How does a three-helix minibinder of 65 residues hold on to a wall of β-strands? Our target is acyloxyacyl hydrolase from Arcobacteraceae, in a sequence that may be only one domain of the protein. The structures here are computed models, and every effect on binding is an estimate from them that no experiment has yet tested.

Target sequence: MKRFLLFLVFFSLNLYAFDRVNFEYAAWSKDIDIFGIGLQKDLDYKIIENTKLSVEVDAEYVDGENDDMYILSAQPMISYDLTSKLYIQAGVGFAYFSEKSLDDKRFGMHFQFKENIGFGYRITDNFETTLKYTHYSNADLDDENSGIDSVGLKFIYLY
Starting design: SKEEIERITDLFDSAVEYVVDRARRKYGDTPAVRLLEARLNDFAKHFSKNLRNGKIFDVLERKFA

Folding the sequences together gives this model.
């Protein structure tokens, strides 16, 4: 009982450190389906005029044809508003793959780089969605570097 | 829409150059800036490849349409 309550307090305190929670579905043709959950934090720092910086941490389940695995990742992101509702967003970060292989893919190492770009739309003040192309690779730090590509849709709640 | 794909690719390449140049001028030619440049340039190649070969559009049509 006490340890479950301590977990709930710890989890709740970490949620207050962030601004958004998201749920993700991503895919790459017939090869994989990806389901994820993420937390996002807006930063009060502007490197480039008319942009917003943020960070995101994600946990993803990757369902391959015969194998599965998990990805934990973190990335800084930059957003640029095209309109009051539509924005472009890109991110560059790091990931940890739970396995070094998935089906025919060989990743060479657990550590991977994560890069993505796409669009976001503010449906309401508290609800946004993004559509992004994502690429994971080890940047040839190992000879085996199959990588993962995906197109993903996120449903984002601002609490 | 091959012309549109080439415009998107050109815009993205230009955006990468701009972001990297701004980071270099603000922080100097550091290992972190060089890593950012390498990662963004490699990403641009994969992004343009998968736009041109139709795989990104295939996923959009088959999974999200």
């Amino acid at each position: 009982m006490k340890r479950f309550l301590l977990f709930l307090v710890f989890f709740s305190l970490n949620l207050y450190a962030f601004d958004r929670v998201n749920f993700e579905y991503a895919a790459w043709s017939k090869d994989i389906d990806i389901f994820g959950i993420g937390l996002q934090k807006d930063l009060d720092y502007k490197i480039i005029e008319n942009t917003k910086l943020s960070v995101e941490v994600d946990a993803e389940y990757v369902d391959g044809e015969n194998d599965d695995m998990y990805i934990l990742s973190a990335q800084p992101m930059i957003s640029y508003d095209l309109t009051s509702k539509l924005y472009i967003q890109a991110g560059v970060g790091f990931a940890y793959f739970s396995e070094k292989s998935l089906d025919d893919k060989r990743f060479g190492m657990h550590f991977q780089f994560k890069e993505n770009i796409g669009f976001g739309y503010r449906i309401t003040d508290n609800f946004e969605t993004t559509l992004k192309y994502t690429h994971y690779s080890n940047a040839d730090l190992d000879d085996e570097n199959s990588g993962i590509d995906s197109v993903g849709l996120k449903f984002i709640y601002l609490y | 829409s091959k012309e549109e794909i080439e415009r998107i690719t050109d815009l993205f390449d230009s955006a990468v150059e701009y972001v990297v140049d701004r980071a270099r001028r603000k922080y100097g030619d550091t290992p972190a800036v060089r890593l950012l440049e390498a990662r963004l340039n490699d990403f641009a190649k994969h992004f343009s490849k998968n736009l041109r070969n139709g795989k990104i559009f295939d996923v959009l049509e088959r999974k999200f349409a």

Where does the starting design sit? All three helices touch the target, mostly on its strands. On helix 1, F12 rests on the target's I117, Y18 meets I48, and R22 and K26 hydrogen-bond to the backbone of I47 and to Y45. Helix 2 brings L35 to F113, L40 to V92, and F43 and F47 to a patch around I117 and Y133. H46 lies on H135, R39 forms a salt bridge with E115, and N50 touches W28 and hydrogen-bonds to Y133. On helix 3, K55, I56, V59, L60 and F64 cover a largely greasy surface that includes W28, L131 and V151, while K63 pairs with D33. This is our first incumbent, and each variant is judged against the incumbent of its moment.

What if two aromatic rings go in at once, N50F + I56F? The variant ranks far worse, and the incumbent stays. In the incumbent, binder N50 touches the target's W28 and hydrogen-bonds to Y133, while I56 lies against W28, Y133 and V151. The variant has no reliably predicted placement, so its new contacts can't be read. One likely factor is that phenylalanine's side chain cannot replace asparagine's hydrogen bond.

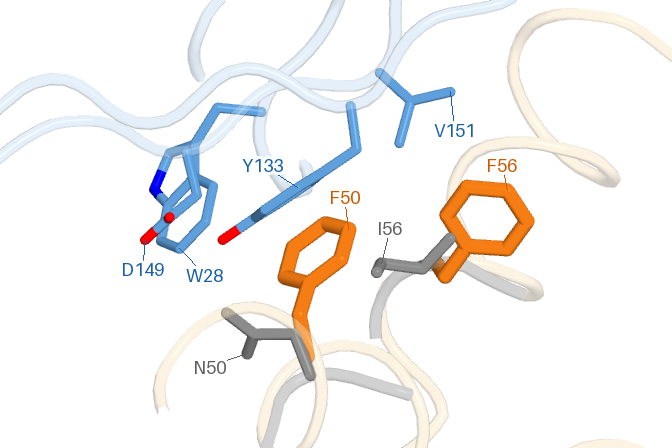
Close-up of N50F + I56F near target residues W28, Y133, D149 and V151, with the old side chains gray, the new ones orange and the target blue. Here and below, any dashes link polar atoms that lie close in one sampled model; a bond that most other predictions lack is treated as absent in the text.

Now helices 1 and 3 together: what does K26R + K55Y do? It is predicted to diminish binding by a large margin, so neither substitution is kept. K26 loses its hydrogen bond to the target's Y45, and R26 finds no lasting partner. Y55 turns from W28's side chain to D149 and to backbone hydrogen bonds, while N50, I56 and V59 all lose W28. The larger tyrosine may disturb the packing around that tryptophan, though the pair can't be separated.

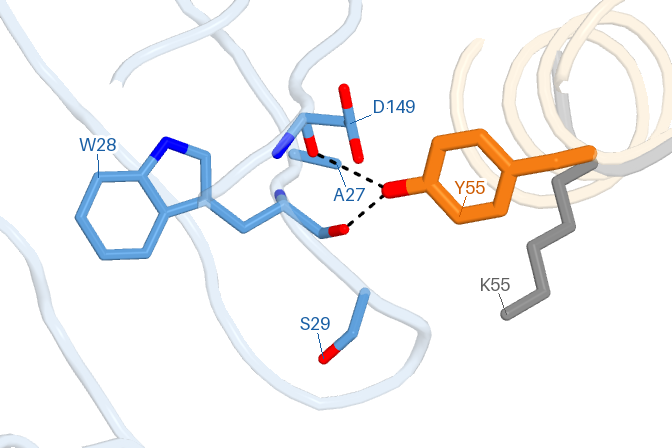
Close-up of K55Y near target residues A27, W28, S29 and D149.

Can the interface absorb four substitutions, R39P + L40E + H46Y + K63S? They are predicted to be severely damaging together, and the incumbent stands. Binder R39 had paired with the target's E115, L40 had covered V92, H46 had met H135, and K63 had paired with D33. No dependable pose emerges for the variant. Losing two salt bridges is a plausible contributor, since neither proline nor serine carries a charge, but the blame can't be divided.

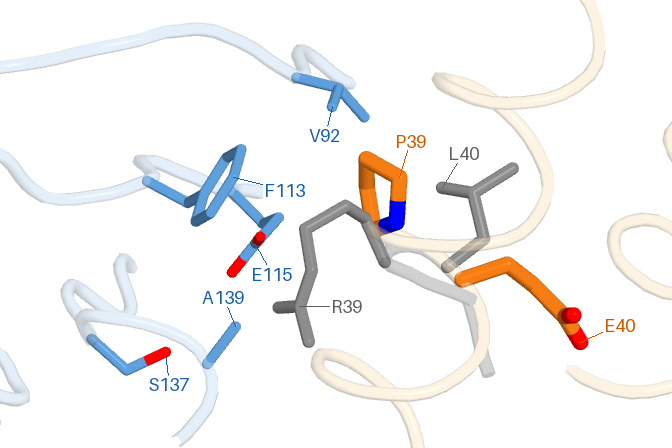
Close-up of R39P + L40E, with the variant laid onto the earlier design's pose, near target residues V92, F113, E115, S137 and A139.

What about T9V + K63R, which swaps one positive charge for another at position 63? The pair is predicted to be tolerated: it ranks about level, and the incumbent is retained. Residue 9 has no steady target contact in either form. R63 keeps K63's contact with the target's A27 and its salt bridge with D33, and adds hydrogen bonds to Y25 and the backbone of S29. The preserved positive charge probably matters here, while the extra bonds bring no visible gain.

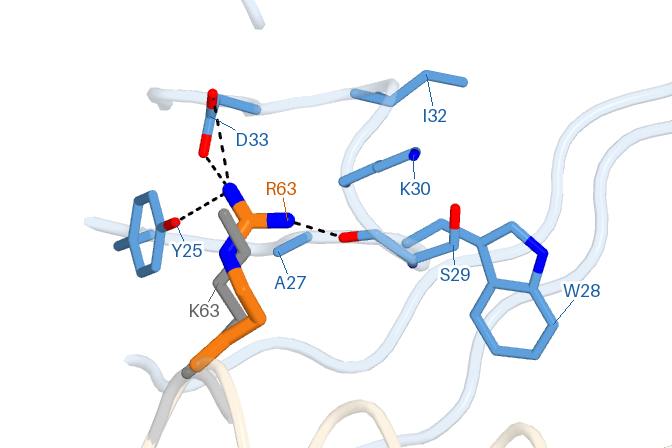
Close-up of K63R near target residues Y25, A27, W28, S29, K30, I32 and D33.

Does position 56 accept a polar side chain, in Y27I + I56N? The variant ranks far worse, and both substitutions are dropped. Y27 had no steady contact to lose, whereas I56 had sat against the target's W28, Y133 and V151. The model can't settle on a pose, but putting a polar group in that mostly greasy spot is a reasonable suspect.

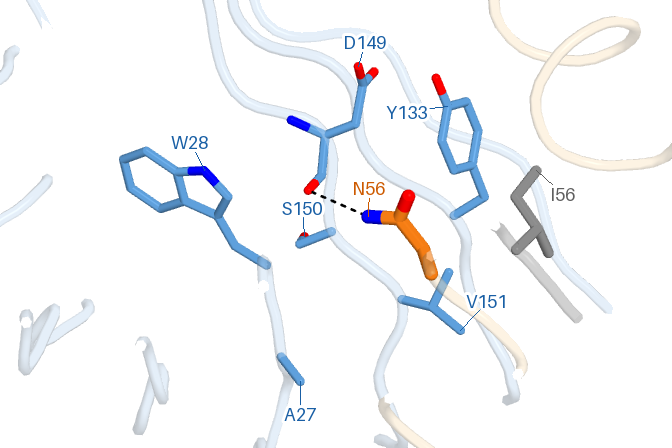
Close-up of I56N near target residues A27, W28, Y133, D149, S150 and V151.

What does tyrosine at 55 do in different company, as L36I + K55Y? It is predicted to diminish binding, plainly rather than drastically, and the incumbent holds. L36 had only grazed the target's V92, and I36 loses even that. Y55 again leaves W28, this time for S29 and D149, and both N50 and I56 lose their W28 contacts. N50 does gain a hydrogen bond to D149. As before, tyrosine's bulk may upset the cluster around W28.

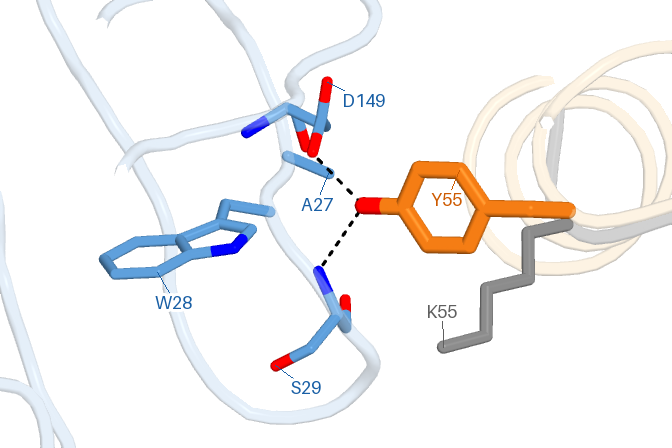
Close-up of K55Y near target residues A27, W28, S29 and D149.

Could a negative charge serve at position 50, in L36M + N50E? This pair is predicted to be heavily damaging, so the incumbent remains. N50 had combined contact with the target's W28 and a hydrogen bond to Y133; L36 had offered only a light touch on V92. With no trustworthy pose, E50's new surroundings are unknown. Its charge, close to the target's acidic D149, may be unwelcome.

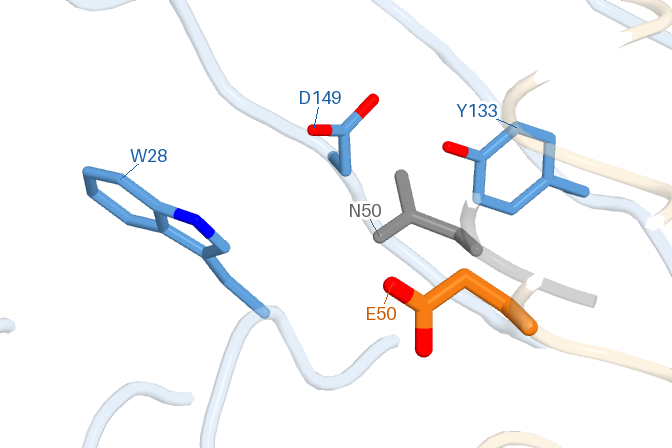
Close-up of N50E near target residues W28, Y133 and D149.

How does helix 2 respond to R39K + F43H? It ranks far worse, and neither substitution goes forward. F43 had covered the target's E115, N116, I117, Y133 and H135, while R39 had touched F113 and A139 and paired with E115. The variant's placement is uncertain. Since lysine keeps the positive charge, the smaller, more polar histidine is perhaps the likelier problem, but this pair doesn't prove it.

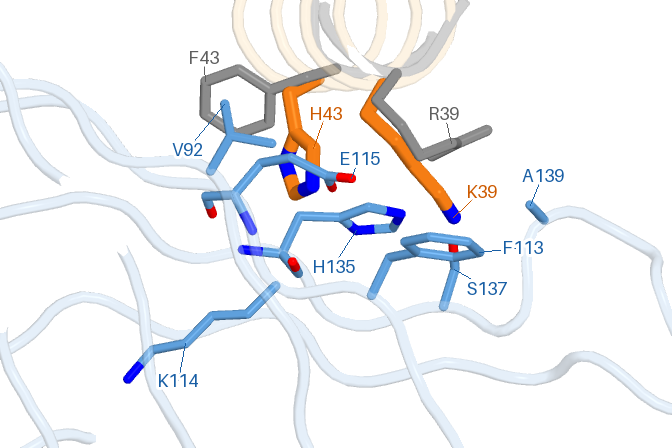
Close-up of R39K + F43H, with the variant laid onto the earlier design's pose, near target residues V92, F113, K114, E115, H135, S137 and A139.

And if both phenylalanines on that helix change, as F43N + F47I? Binding is predicted to diminish sharply, and the incumbent is unchanged. F43 had its broad patch of five target residues, and F47 had rested on I117 and Y133. Neither replacement can be placed with confidence. Two aromatic rings are gone, which probably weakens the greasy contact, but their shares remain unknown.

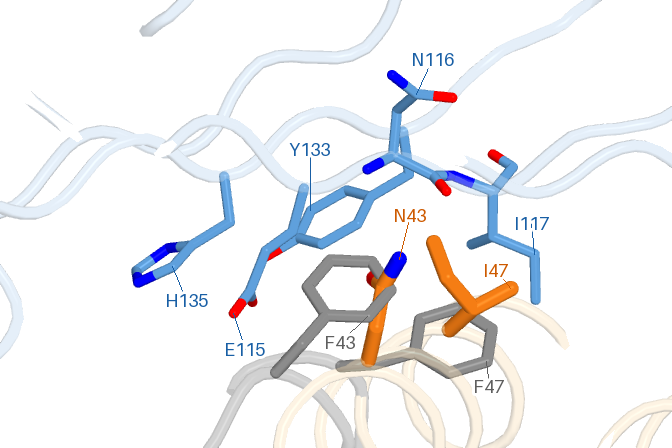
Close-up of F43N + F47I near target residues E115, N116, I117, Y133 and H135.

Let's move to helix 1: what does F12M + R22Y do? It is predicted to boost binding, and both substitutions enter the new incumbent. M12 keeps F12's contact with the target's I117. R22 had hydrogen-bonded to the backbone of I47, and Y22 now lies against I47 itself. An aromatic ring may suit this greasy residue better than a charged chain, although the two changes were not tested apart.

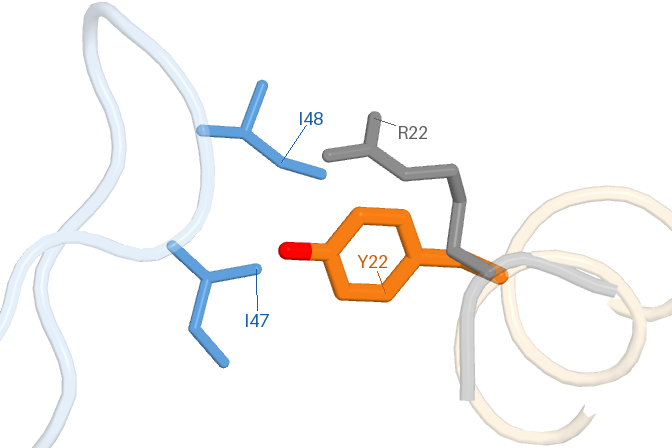
Close-up of R22Y near target residues I47 and I48.

What happens to this incumbent under R39Y + N50Y + I56F + V59Q? The variant ranks far worse, and all four substitutions are discarded. R39 had bonded to the target's E115 and S137, N50 had held W28 and Y133, I56 had covered W28, Y133 and V151, and V59 had covered A27, W28 and V151. No believable pose replaces that network. Loss of R39's charge and V59's greasy side chain may both contribute; nothing here isolates either.

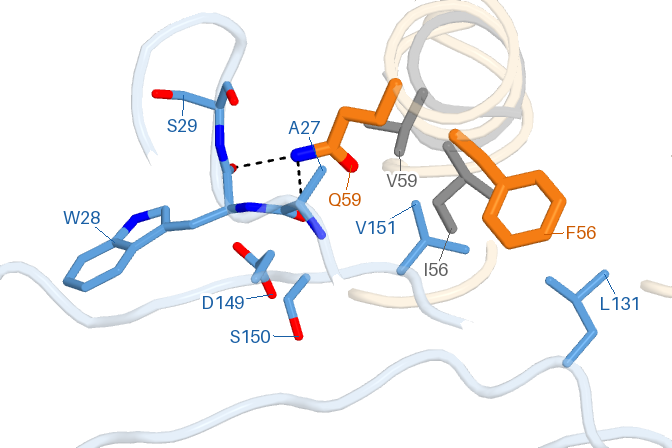
Close-up of I56F + V59Q near target residues A27, W28, S29, L131, D149, S150 and V151.

Can changes mostly away from the target matter, as in T9V + N53E + F57L + R62E? The set ranks better, and all four are carried forward. Positions 9, 53 and 57 have no steady target contact before or after, and E62 gains only a slight touch on the target's S29. Meanwhile I56 loses V151, and D58 loses a hydrogen bond to S29. The contacts don't explain this improvement.

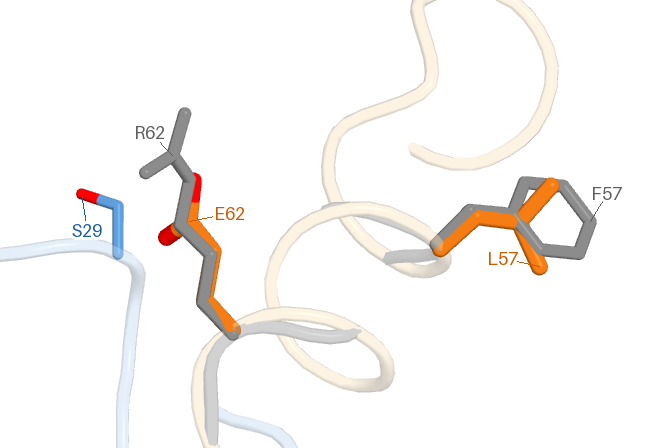
Close-up of F57L + R62E near target residue S29.

What if E4I + K55N trims the side chain facing W28? The pair is predicted to be advantageous, and both substitutions join the incumbent. Residue 4 touches nothing steadily in either form. N55 keeps K55's contact with the target's W28, so a shorter, uncharged side chain seems sufficient there. Which substitution brings the gain is not settled.

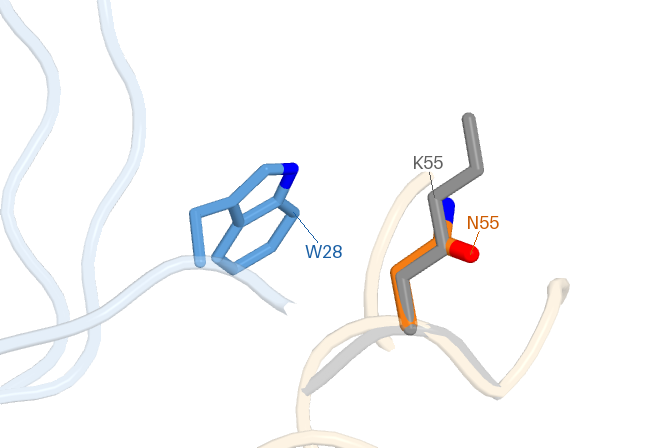
Close-up of K55N near target residue W28.

Would an aromatic ring do at position 63, in V19L + K63Y? It ranks worse, and the incumbent stays in place. K63 had touched the target's A27 and paired with D33. Y63 lies instead on Y25, V151 and L153, with a hydrogen bond to V151's backbone, while neighboring F64 loses Y25, V151 and G152. V19's faint contact with I48 also goes. The lost positive charge beside D33 is a likely cost.

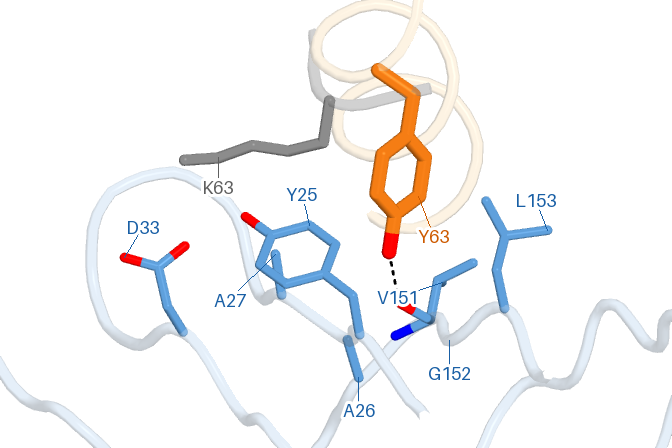
Close-up of K63Y near target residues Y25, A26, A27, D33, V151, G152 and L153.

How much side chain does position 56 need, if we try Y18F + I56A? Binding is predicted to diminish, so both substitutions are left out. F18 keeps Y18's light touch on the target's I48. I56 had rested on W28 and Y133, but A56 only skims W28 and V151. Alanine is probably too small to fill the space, though Y18F was changed alongside it.

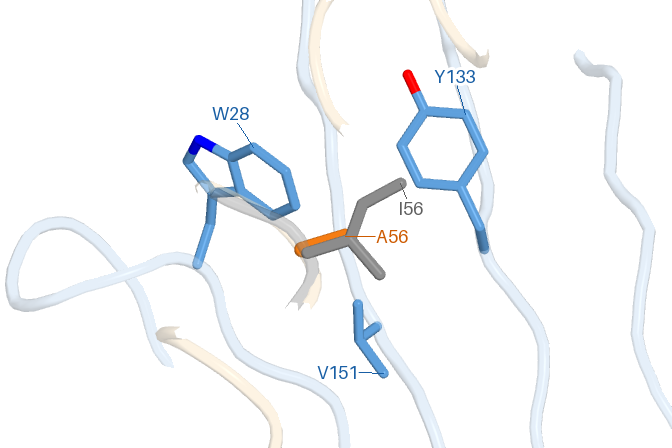
Close-up of I56A near target residues W28, Y133 and V151.

Can a flexible greasy chain stand in for a ring, in Y18L + F43M? The variant ranks worse, and the incumbent survives. M43 stays on the target's E115 and I117 but gives up N116, Y133 and H135. F47 loses I117, R39 loses its hydrogen bond to S137, and L18 drops the light contact with I48. R39 and L40 do gain V92. Methionine, lacking a ring, may cover this patch less fully.

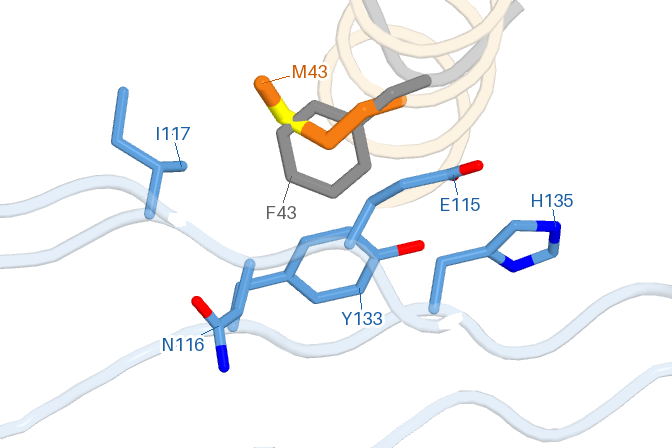
Close-up of F43M near target residues E115, N116, I117, Y133 and H135.

So where do we finish? The best design carries E4I, T9V, F12M, R22Y, N53E, K55N, F57L and R62E, and it is predicted to bind far better than the start.

Final design: SKEIIERIVDLMDSAVEYVVDYARRKYGDTPAVRLLEARLNDFAKHFSKNLREGNILDVLEEKFA

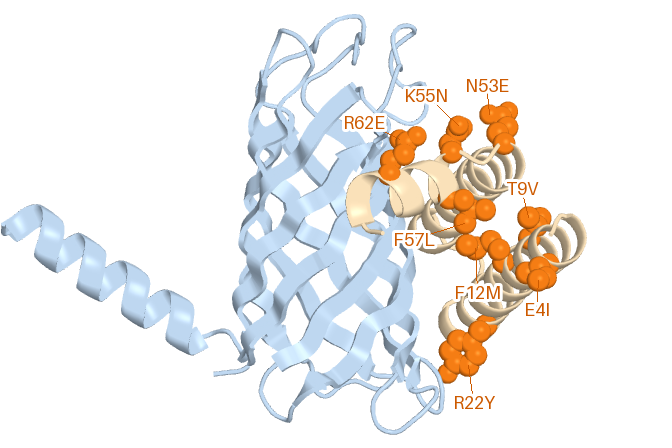
The whole final complex, with the target pale blue, the binder pale orange, and the side chains that differ from the start shown as orange spheres.

What, then, does this target want from a binder? The predictions favor a broad greasy face with a few well-placed polar contacts. At 43, phenylalanine covers the patch around I117, Y133 and H135; histidine, asparagine and methionine all appeared in losing variants. F47 supports the same patch, but its one test came alongside a change at 43. At 56, isoleucine is favored by W28 and Y133: phenylalanine, asparagine and alanine all fared worse, always in company. V59, L60 and F64 extend this greasy surface over A27, L131 and V151.

Which polar positions count? N50 joins W28 to Y133, and phenylalanine, glutamate and tyrosine each sat in variants that ranked far worse. At 63, a positive charge facing D33 looks valuable: arginine was tolerated, while tyrosine and serine came with losses. R39 pairs with E115, and no variant that changed it succeeded, though none tested it alone. Beside W28, a compact asparagine at 55 is compatible with improvement, whereas tyrosine twice came with losses. Near I47 and I48, tyrosine at 22 looks promising.

What should a designer avoid? The predictions warn against polar or undersized side chains in the greasy center, bulky ones crowding W28, and giving up the positive charge opposite D33. And a residue that touches nothing may still matter, as the unexplained gain from T9V + N53E + F57L + R62E suggests.